An arginine on a helix of the target, a histidine phosphatase family protein from Rhodobacterales, kept unusually mixed company. In the complex with the starting nanobody, it met an aromatic ring, a threonine, an aspartate and even another arginine. All structures and binding effects described here were computed, and none was tested at the bench.

Target sequence: MEKKQAQDLIARLSYIRPDGAYSSPYLRALDTIRPFCDSAGLDIQTDPDLAERQLKPFDLWLPFDELIHHLRLSFENWDYKMEGGEPLNDTQRRALRGLRKIAQSNFERPIVAAHGNLIATVLGAIDPDFGFEQWRAMKNPHLYALSYQQDQLRGFEDIG

Starting nanobody, numbered sequentially along the chain: QVQLQESGGGLVQAGGSLRLSCTASGRTSSIKEMGWFRQAPGKEREFVATVLLSNGNTDYADSVKGRFTISRDNAKNTVYLQMNSLKPEDTAVYYCAATHSVFLTRAKDADYWGQGTQVTVSS

Structure prediction before any mutation:
Amino acid sequence: MEKKQAQDLIARLSYIRPDGAYSSPYLRALDTIRPFCDSAGLDIQTDPDLAERQLKPFDLWLPFDELIHHLRLSFENWDYKMEGGEPLNDTQRRALRGLRKIAQSNFERPIVAAHGNLIATVLGAIDPDFGFEQWRAMKNPHLYALSYQQDQLRGFEDIG
Amino acid sequence: QVQLQESGGGLVQAGGSLRLSCTASGRTSSIKEMGWFRQAPGKEREFVATVLLSNGNTDYADSVKGRFTISRDNAKNTVYLQMNSLKPEDTAVYYCAATHSVFLTRAKDADYWGQGTQVTVSS
Repeated sequence: MEKKQAQDLIARLSYIRPDGAYSSPYLRALDTIRPFCDSAGLDIQTDPDLAERQLKPFDLWLPFDELIHHLRLSFENWDYKMEGGEPLNDTQRRALRGLRKIAQSNFERPIVAAHGNLIATVLGAIDPDFGFEQWRAMKNPHLYALSYQQDQLRGFEDIG
Repeated sequence: QVQLQESGGGLVQAGGSLRLSCTASGRTSSIKEMGWFRQAPGKEREFVATVLLSNGNTDYADSVKGRFTISRDNAKNTVYLQMNSLKPEDTAVYYCAATHSVFLTRAKDADYWGQGTQVTVSS
């Protein structure tokens, strides 16, 4: 299953023909696009602005049901945070900053590997109806195409 | 197609407060972010504050953080700039801005501008 999903991703990215690659610094994001980037000869640039939203302190363990509860609260109020965590609004601001840096590059079709909450904050800035249920329904991996006019984000398309 | 109307400018002594308002009219349903810029004589128009209309996310220029607060009233298509602890260097024409995009932090990000309202802070 994972092998087939990785090969499907490589085929889809090869069809798009990206000319640059960016990622969250976390290994799980890097590893999502690394097989394609290695085969296409693309160097992956990392940016901490693309790191996942920190819901809770790294060393705090919570049962899955409690994590989901706090995620629902986050999408009900984007300033909500657990102590030691980051609200979705802060994640959104840094994500848009990171994406603007990428839009200012010389690449025509860069790919960006990131994370579910971070992606949801970007899409939610464009579409106010993109919230908890849309985040929860994301595939792993899930592709979105962002539409830029120069360095201004104008829209998105769900590619699947 | 979108008009922005500022109000609330004036003369105030240093340390004082003013509240600016900007009301959007026309085809406002596609506006995603509104904010404030200012221009002092001989200087370029500079970013002051912005608010994303969908969720209320805000950002501020470093020079005004802690002193200015932007807020919105979506039912009235209005944004406000509460300016406290005013300094003579805050003297400028203040412009309301709006965009169909997101991340309104530079003048070139704005699709629409108001006519401006003068704020003068005397020492």

That arginine was the target's R100. The nanobody's CDR3 loop gathered around it and reached the target's stretch from D151 to R154, while CDR2 lay against the target's W78, N89, Q92 and R93. Each candidate was made from the parent, meaning the best design so far, and compared with it.

Grafting D109->V onto the parent was predicted to loosen its grip sharply. In CDR3, D109 had formed a salt bridge with the target's R100, despite lying near the target's negative D151. Valine offered no charge to pair with the arginine, a plausible cause, though the variant could not be placed reliably.

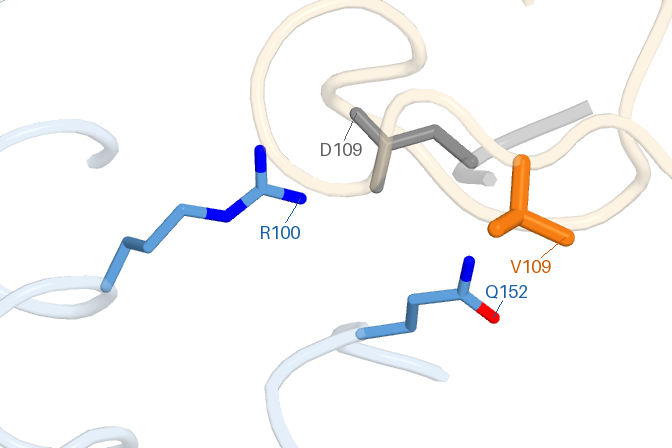
D109->V overlaid on the parent's pose near R100 and Q152, with the old side chain gray, the new one orange and target residues blue. Only one of the repeated predictions is pictured each time, with dashes for its possible hydrogen bonds; only those that persist from model to model count as bonds in the text.

The D109->Q variant was also expected to bind much less strongly, and its position was equally uncertain. Glutamine can make hydrogen bonds but is neutral, which suggested that polarity alone could not replace the salt bridge to the target's R100.

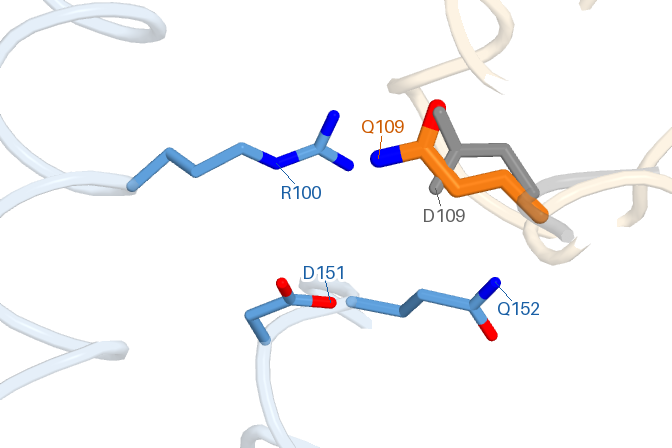
D109->Q overlaid on the parent's pose, with target R100, D151 and Q152.

With S101->Y + R106->Q in place, modeled binding was far looser. In CDR3, S101 had hydrogen-bonded to the backbone of the target's L153 and rested against its R154, while R106 had lain against the target's R100 and paired with its D151. No dependable pose emerged, and either the added bulk or the lost charge could have been responsible.

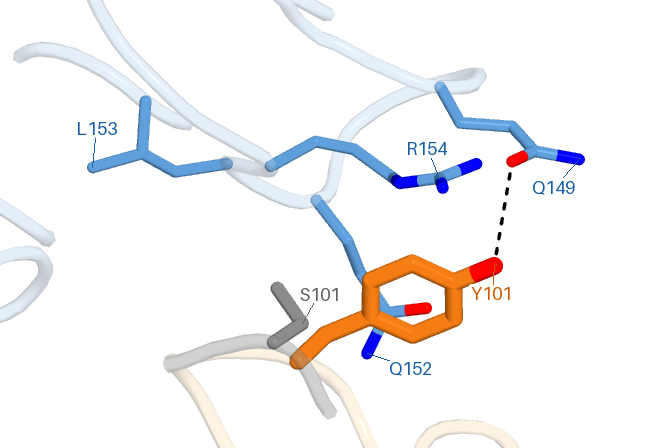
S101->Y beside target Q149, Q152, L153 and R154.

Adding T58->V + V102->A greatly weakened the predicted grip. T58 in CDR2 had used its backbone to bond to the target's R93, and V102 in CDR3 had nestled among the target's L96, A125 and L153. Alanine may have left that hydrophobic patch poorly filled, but the paired mutations and an unsettled pose left the cause open.

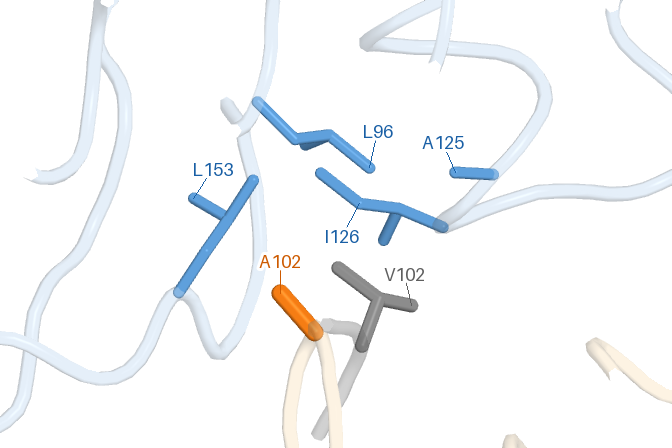
V102->A overlaid on the parent's pose, with target L96, A125, I126 and L153.

The R106->Y variant was predicted to bind less strongly. Tyrosine still lay against the target's R100, without arginine's repulsion, but gave up the salt bridge to the target's D151. Nearby, the binder's F103 lost its backbone hydrogen bond to R100 and its contact with the target's R97. New contacts with the target's Q152 and L153 apparently did not compensate.

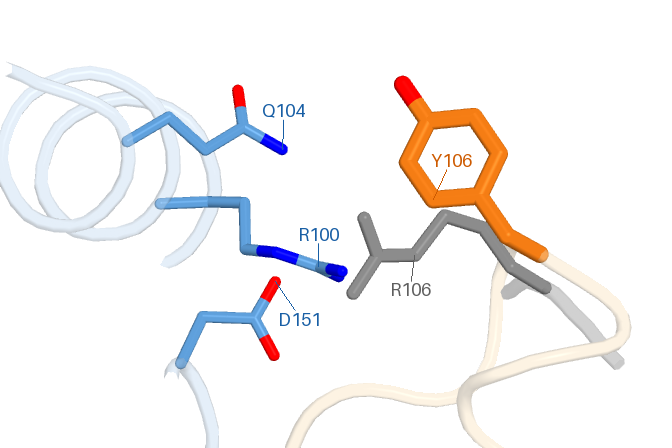
R106->Y beside target R100, Q104 and D151.

Once K32->L was introduced, the nanobody was computed to bind more tightly. This CDR1 lysine had only grazed the target's A125 and I126, whereas leucine settled against I126. A branched hydrophobic side chain likely suited that nonpolar surface better than a charged one. This candidate replaced the starting design as the parent.

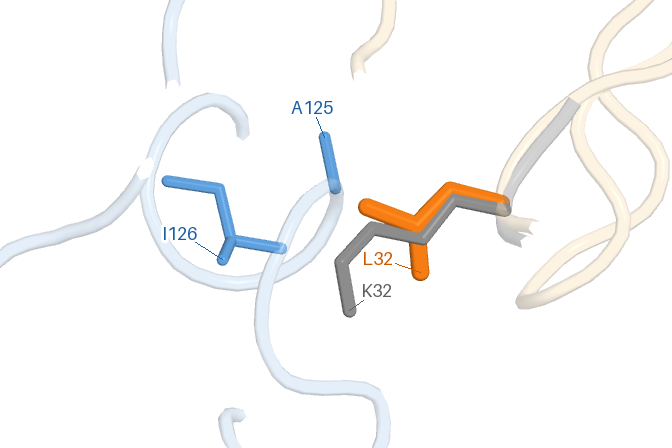
K32->L beside target A125 and I126.

Grafting S54->D onto the new parent loosened its modeled grip severely. The small CDR2 serine had sat against the target's P128. Aspartate may have been costly to strip of water in such close quarters, although there was no trustworthy pose to confirm this.

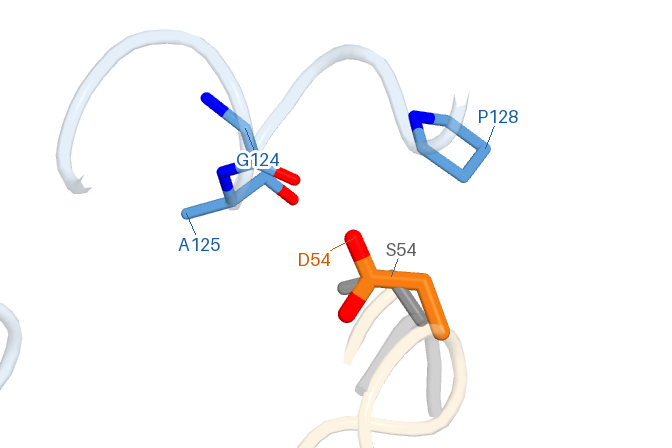
S54->D overlaid on the parent's pose, with target G124, A125 and P128.

The R106->Y variant, now on the parent carrying L32, was expected to bind far less strongly. Again the salt bridge to the target's D151 vanished, along with the binder's F103 contact with target R97 and its backbone bond to R100. This time the binder's N55 also parted from the target's W78.

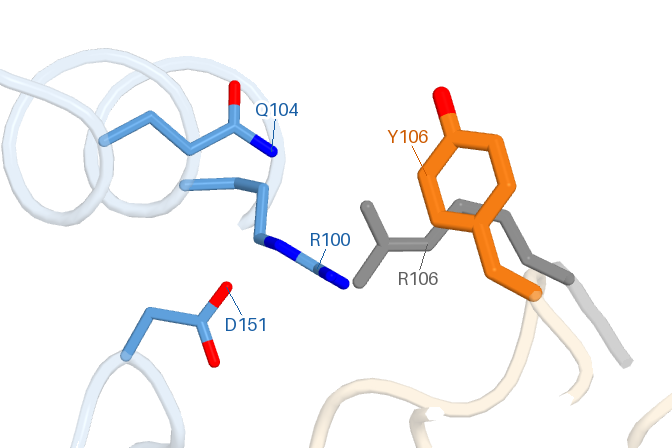
R106->Y with target R100, Q104 and D151.

With R106->L instead, predicted binding was much looser. Leucine scarcely reached the target's R100 and could not pair with its D151, and the binder's F103 suffered the same losses as before. The repetition suggested that arginine helped hold the neighboring part of CDR3 in position.

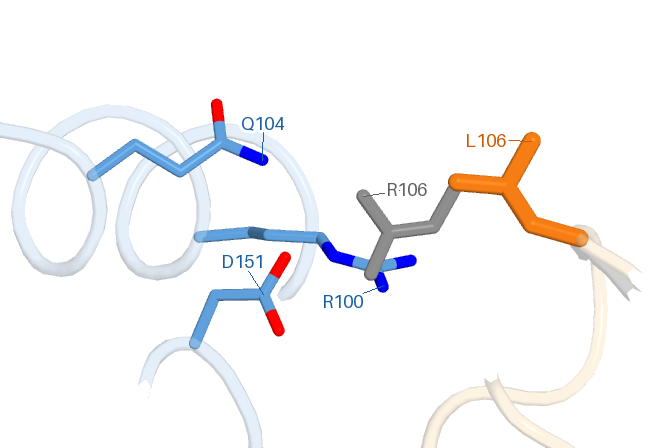
R106->L beside target R100, Q104 and D151.

Putting D59->Y into CDR2 weakened the computed grip. Tyrosine leaned on the target's R93 just as aspartate had, and the binder's N57 and F103 even gained contacts, so the contacts did not explain the decline. Losing a negative charge beside an arginine was one possibility.

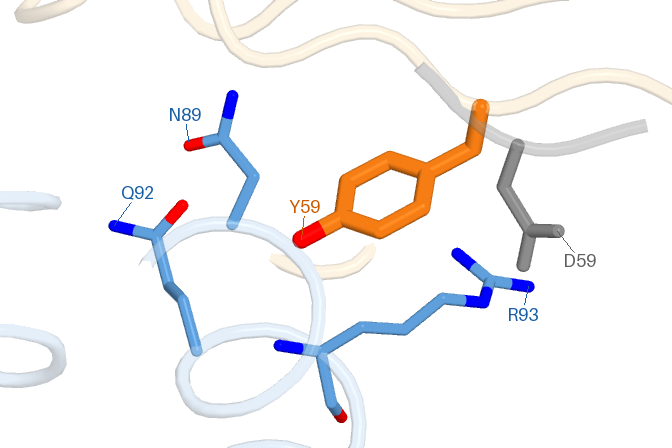
D59->Y beside target N89, Q92 and R93.

The L52->R variant was predicted to bind far more weakly. L52 in CDR2 had covered the target's A125, a small nonpolar residue with little to offer a long, charged arginine. That mismatch was a reasonable guess at the cause, since the variant found no convincing placement.

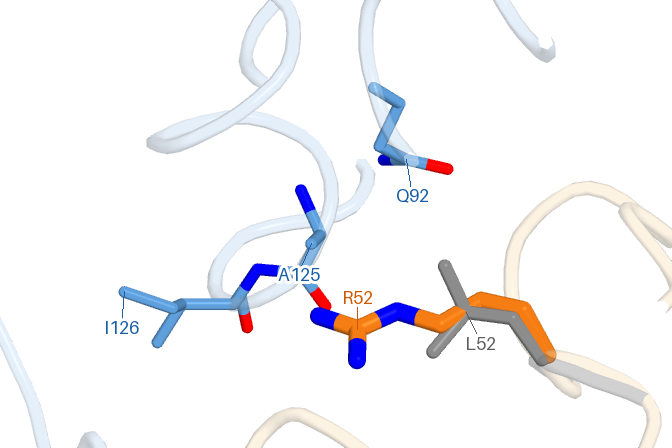
L52->R overlaid on the parent's pose, with target Q92, A125 and I126.

Once S101->A was made, the nanobody was modeled as binding more tightly. Serine's hydrogen bond to the backbone of the target's L153 disappeared, but alanine fitted against the target's Q152 and R154, and the binder's V102 gained a backbone-to-backbone hydrogen bond with L153. Removing the hydroxyl may have let the main chains pair directly, outweighing a lost backbone bond from the binder's D109 to Q152. The parent now carried K32->L + S101->A.

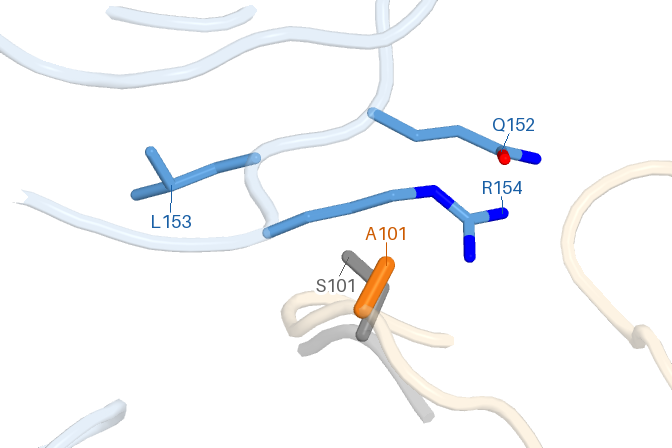
S101->A beside target Q152, L153 and R154.

Grafting T99->E onto this parent loosened its predicted grip considerably. T99 in CDR3 had merely brushed the target's R154, and glutamate made no salt bridge there, bonding instead to the target's Q152. The binder's backbone bond to Q152 also shifted from K108 to D109, hinting at a disturbed loop, though this hardly explained so large a drop.

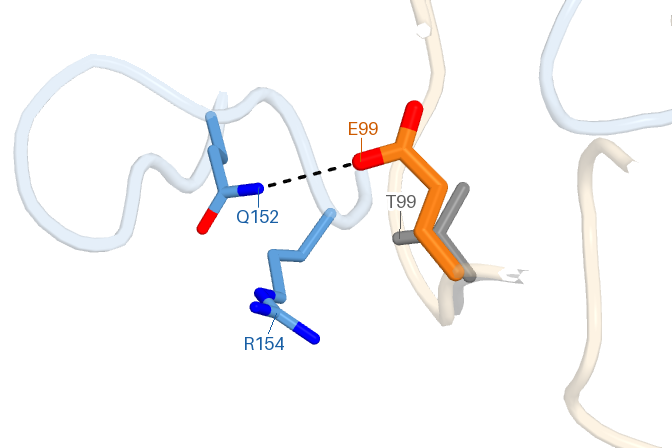
T99->E beside target Q152 and R154.

The N55->V variant was expected to bind less strongly. Valine kept this CDR2 position against the target's W78 but could not reproduce asparagine's hydrogen bonds to the target's N89 and Q92. The binder's N57 also lost contacts with the target's N89 and R93, and a new salt bridge from the binder's D59 to R93 seemed insufficient repayment.

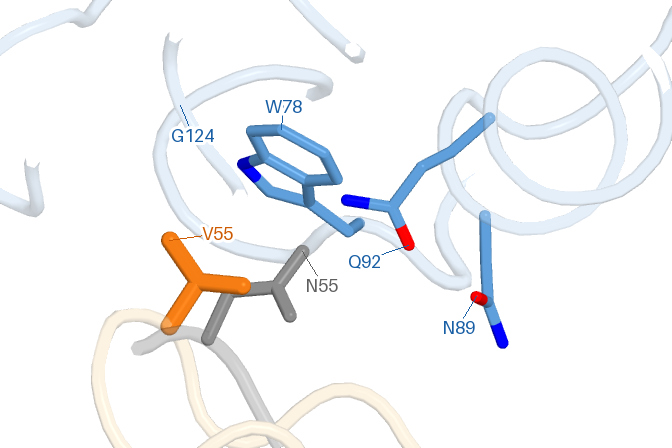
N55->V beside target W78, N89, Q92 and G124.

With H100->D + R106->K in CDR3, computed binding became far looser. The binder's position 100 only skimmed the target's R154 before and after. Lysine at 106 kept the repulsion from the target's R100 while losing arginine's packing and its salt bridge to the target's D151, which paired with the binder's K108 instead. CDR2 lost contacts too. Positive charge alone may not have sufficed, but neither mutation was tried separately.

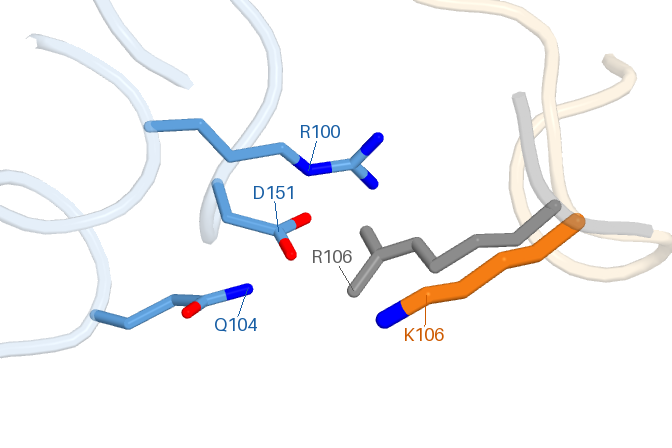
R106->K beside target R100, Q104 and D151.

Introducing N57->K was predicted to weaken the parent's grip drastically. This CDR2 asparagine had hydrogen-bonded to the target's N89, Q92 and R93. Lysine touched the same residues without those bonds and brought a positive charge close to R93, while the binder's N55 lost its bond to Q92. An amide, able both to donate and to accept hydrogen bonds, appeared the better match.

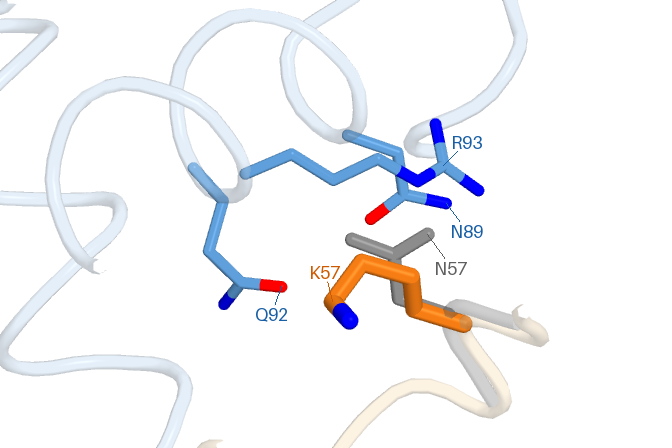
N57->K beside target N89, Q92 and R93.

The F103->W variant was modeled as binding less strongly. The CDR3 phenylalanine had lain across the target's L96, R97 and R100. Tryptophan kept L96 and R100 but traded R97 for the target's R93, which lost contact with the binder's D59. The larger ring system may have fitted this stretch of helix less comfortably.

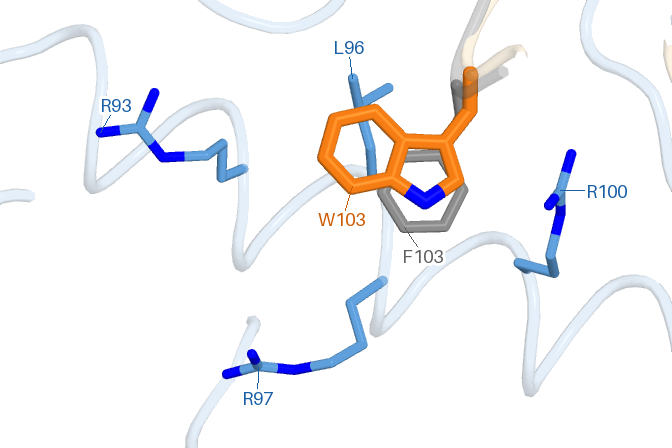
F103->W beside target R93, L96, R97 and R100.

Once L52->I + F103->Y was in place, the nanobody was predicted to bind more tightly. Isoleucine stayed against the target's A125, and tyrosine preserved phenylalanine's contacts with the target's L96, R97 and R100. The binder's backbone bond to target R93 passed from T58 to N57, while hydrogen bonds from binder N57 to target N89 and binder T105 to target R100 were lost. These changes did not clearly explain the gain, and neither mutation could be credited alone. Both were kept.

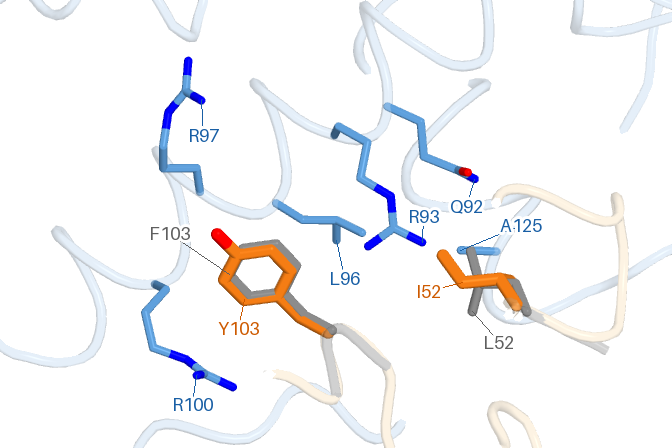
L52->I + F103->Y with target Q92, R93, L96, R97, R100 and A125.

The best design overall carried K32->L + L52->I + S101->A + F103->Y. Its interface was modeled with confidence, and its predicted binding was far better than that of the starting nanobody.

Final sequence: QVQLQESGGGLVQAGGSLRLSCTASGRTSSILEMGWFRQAPGKEREFVATVILSNGNTDYADSVKGRFTISRDNAKNTVYLQMNSLKPEDTAVYYCAATHAVYLTRAKDADYWGQGTQVTVSS

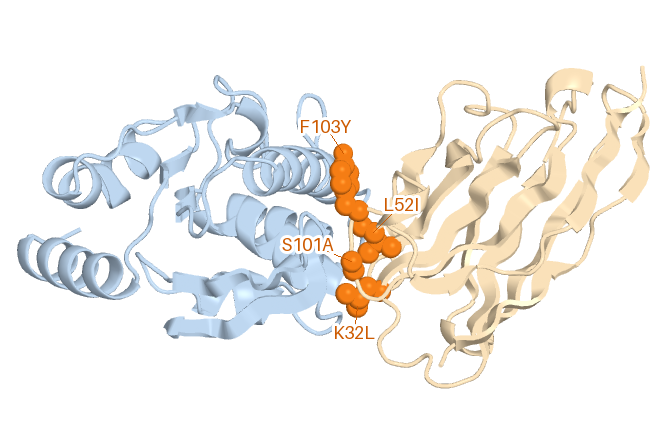
The whole final complex, with the target pale blue, the binder pale orange and side chains that differ from the start as orange spheres.

Against this target, the predictions favored aliphatic binder residues over the target's nonpolar patch: leucine at 32 against I126, isoleucine or leucine at 52 against A125, and probably valine at 102 against A125 and L153. They preferred a small alanine at binder position 101 beside the target's strand, and a single aromatic ring at 103 along its helix, with tyrosine tested only alongside I52.

Around that core, they favored keeping the binder's polar partners: N55 and N57 for the target's N89, Q92 and R93, D59 beside R93, R106 for the target's D151, and D109 for its R100. The binder changes they argued against were new charges at 52, 54, 57 or 99, tyrosine at 59, tryptophan at 103, and giving up the amide at 55 or the salt bridges at 106 and 109.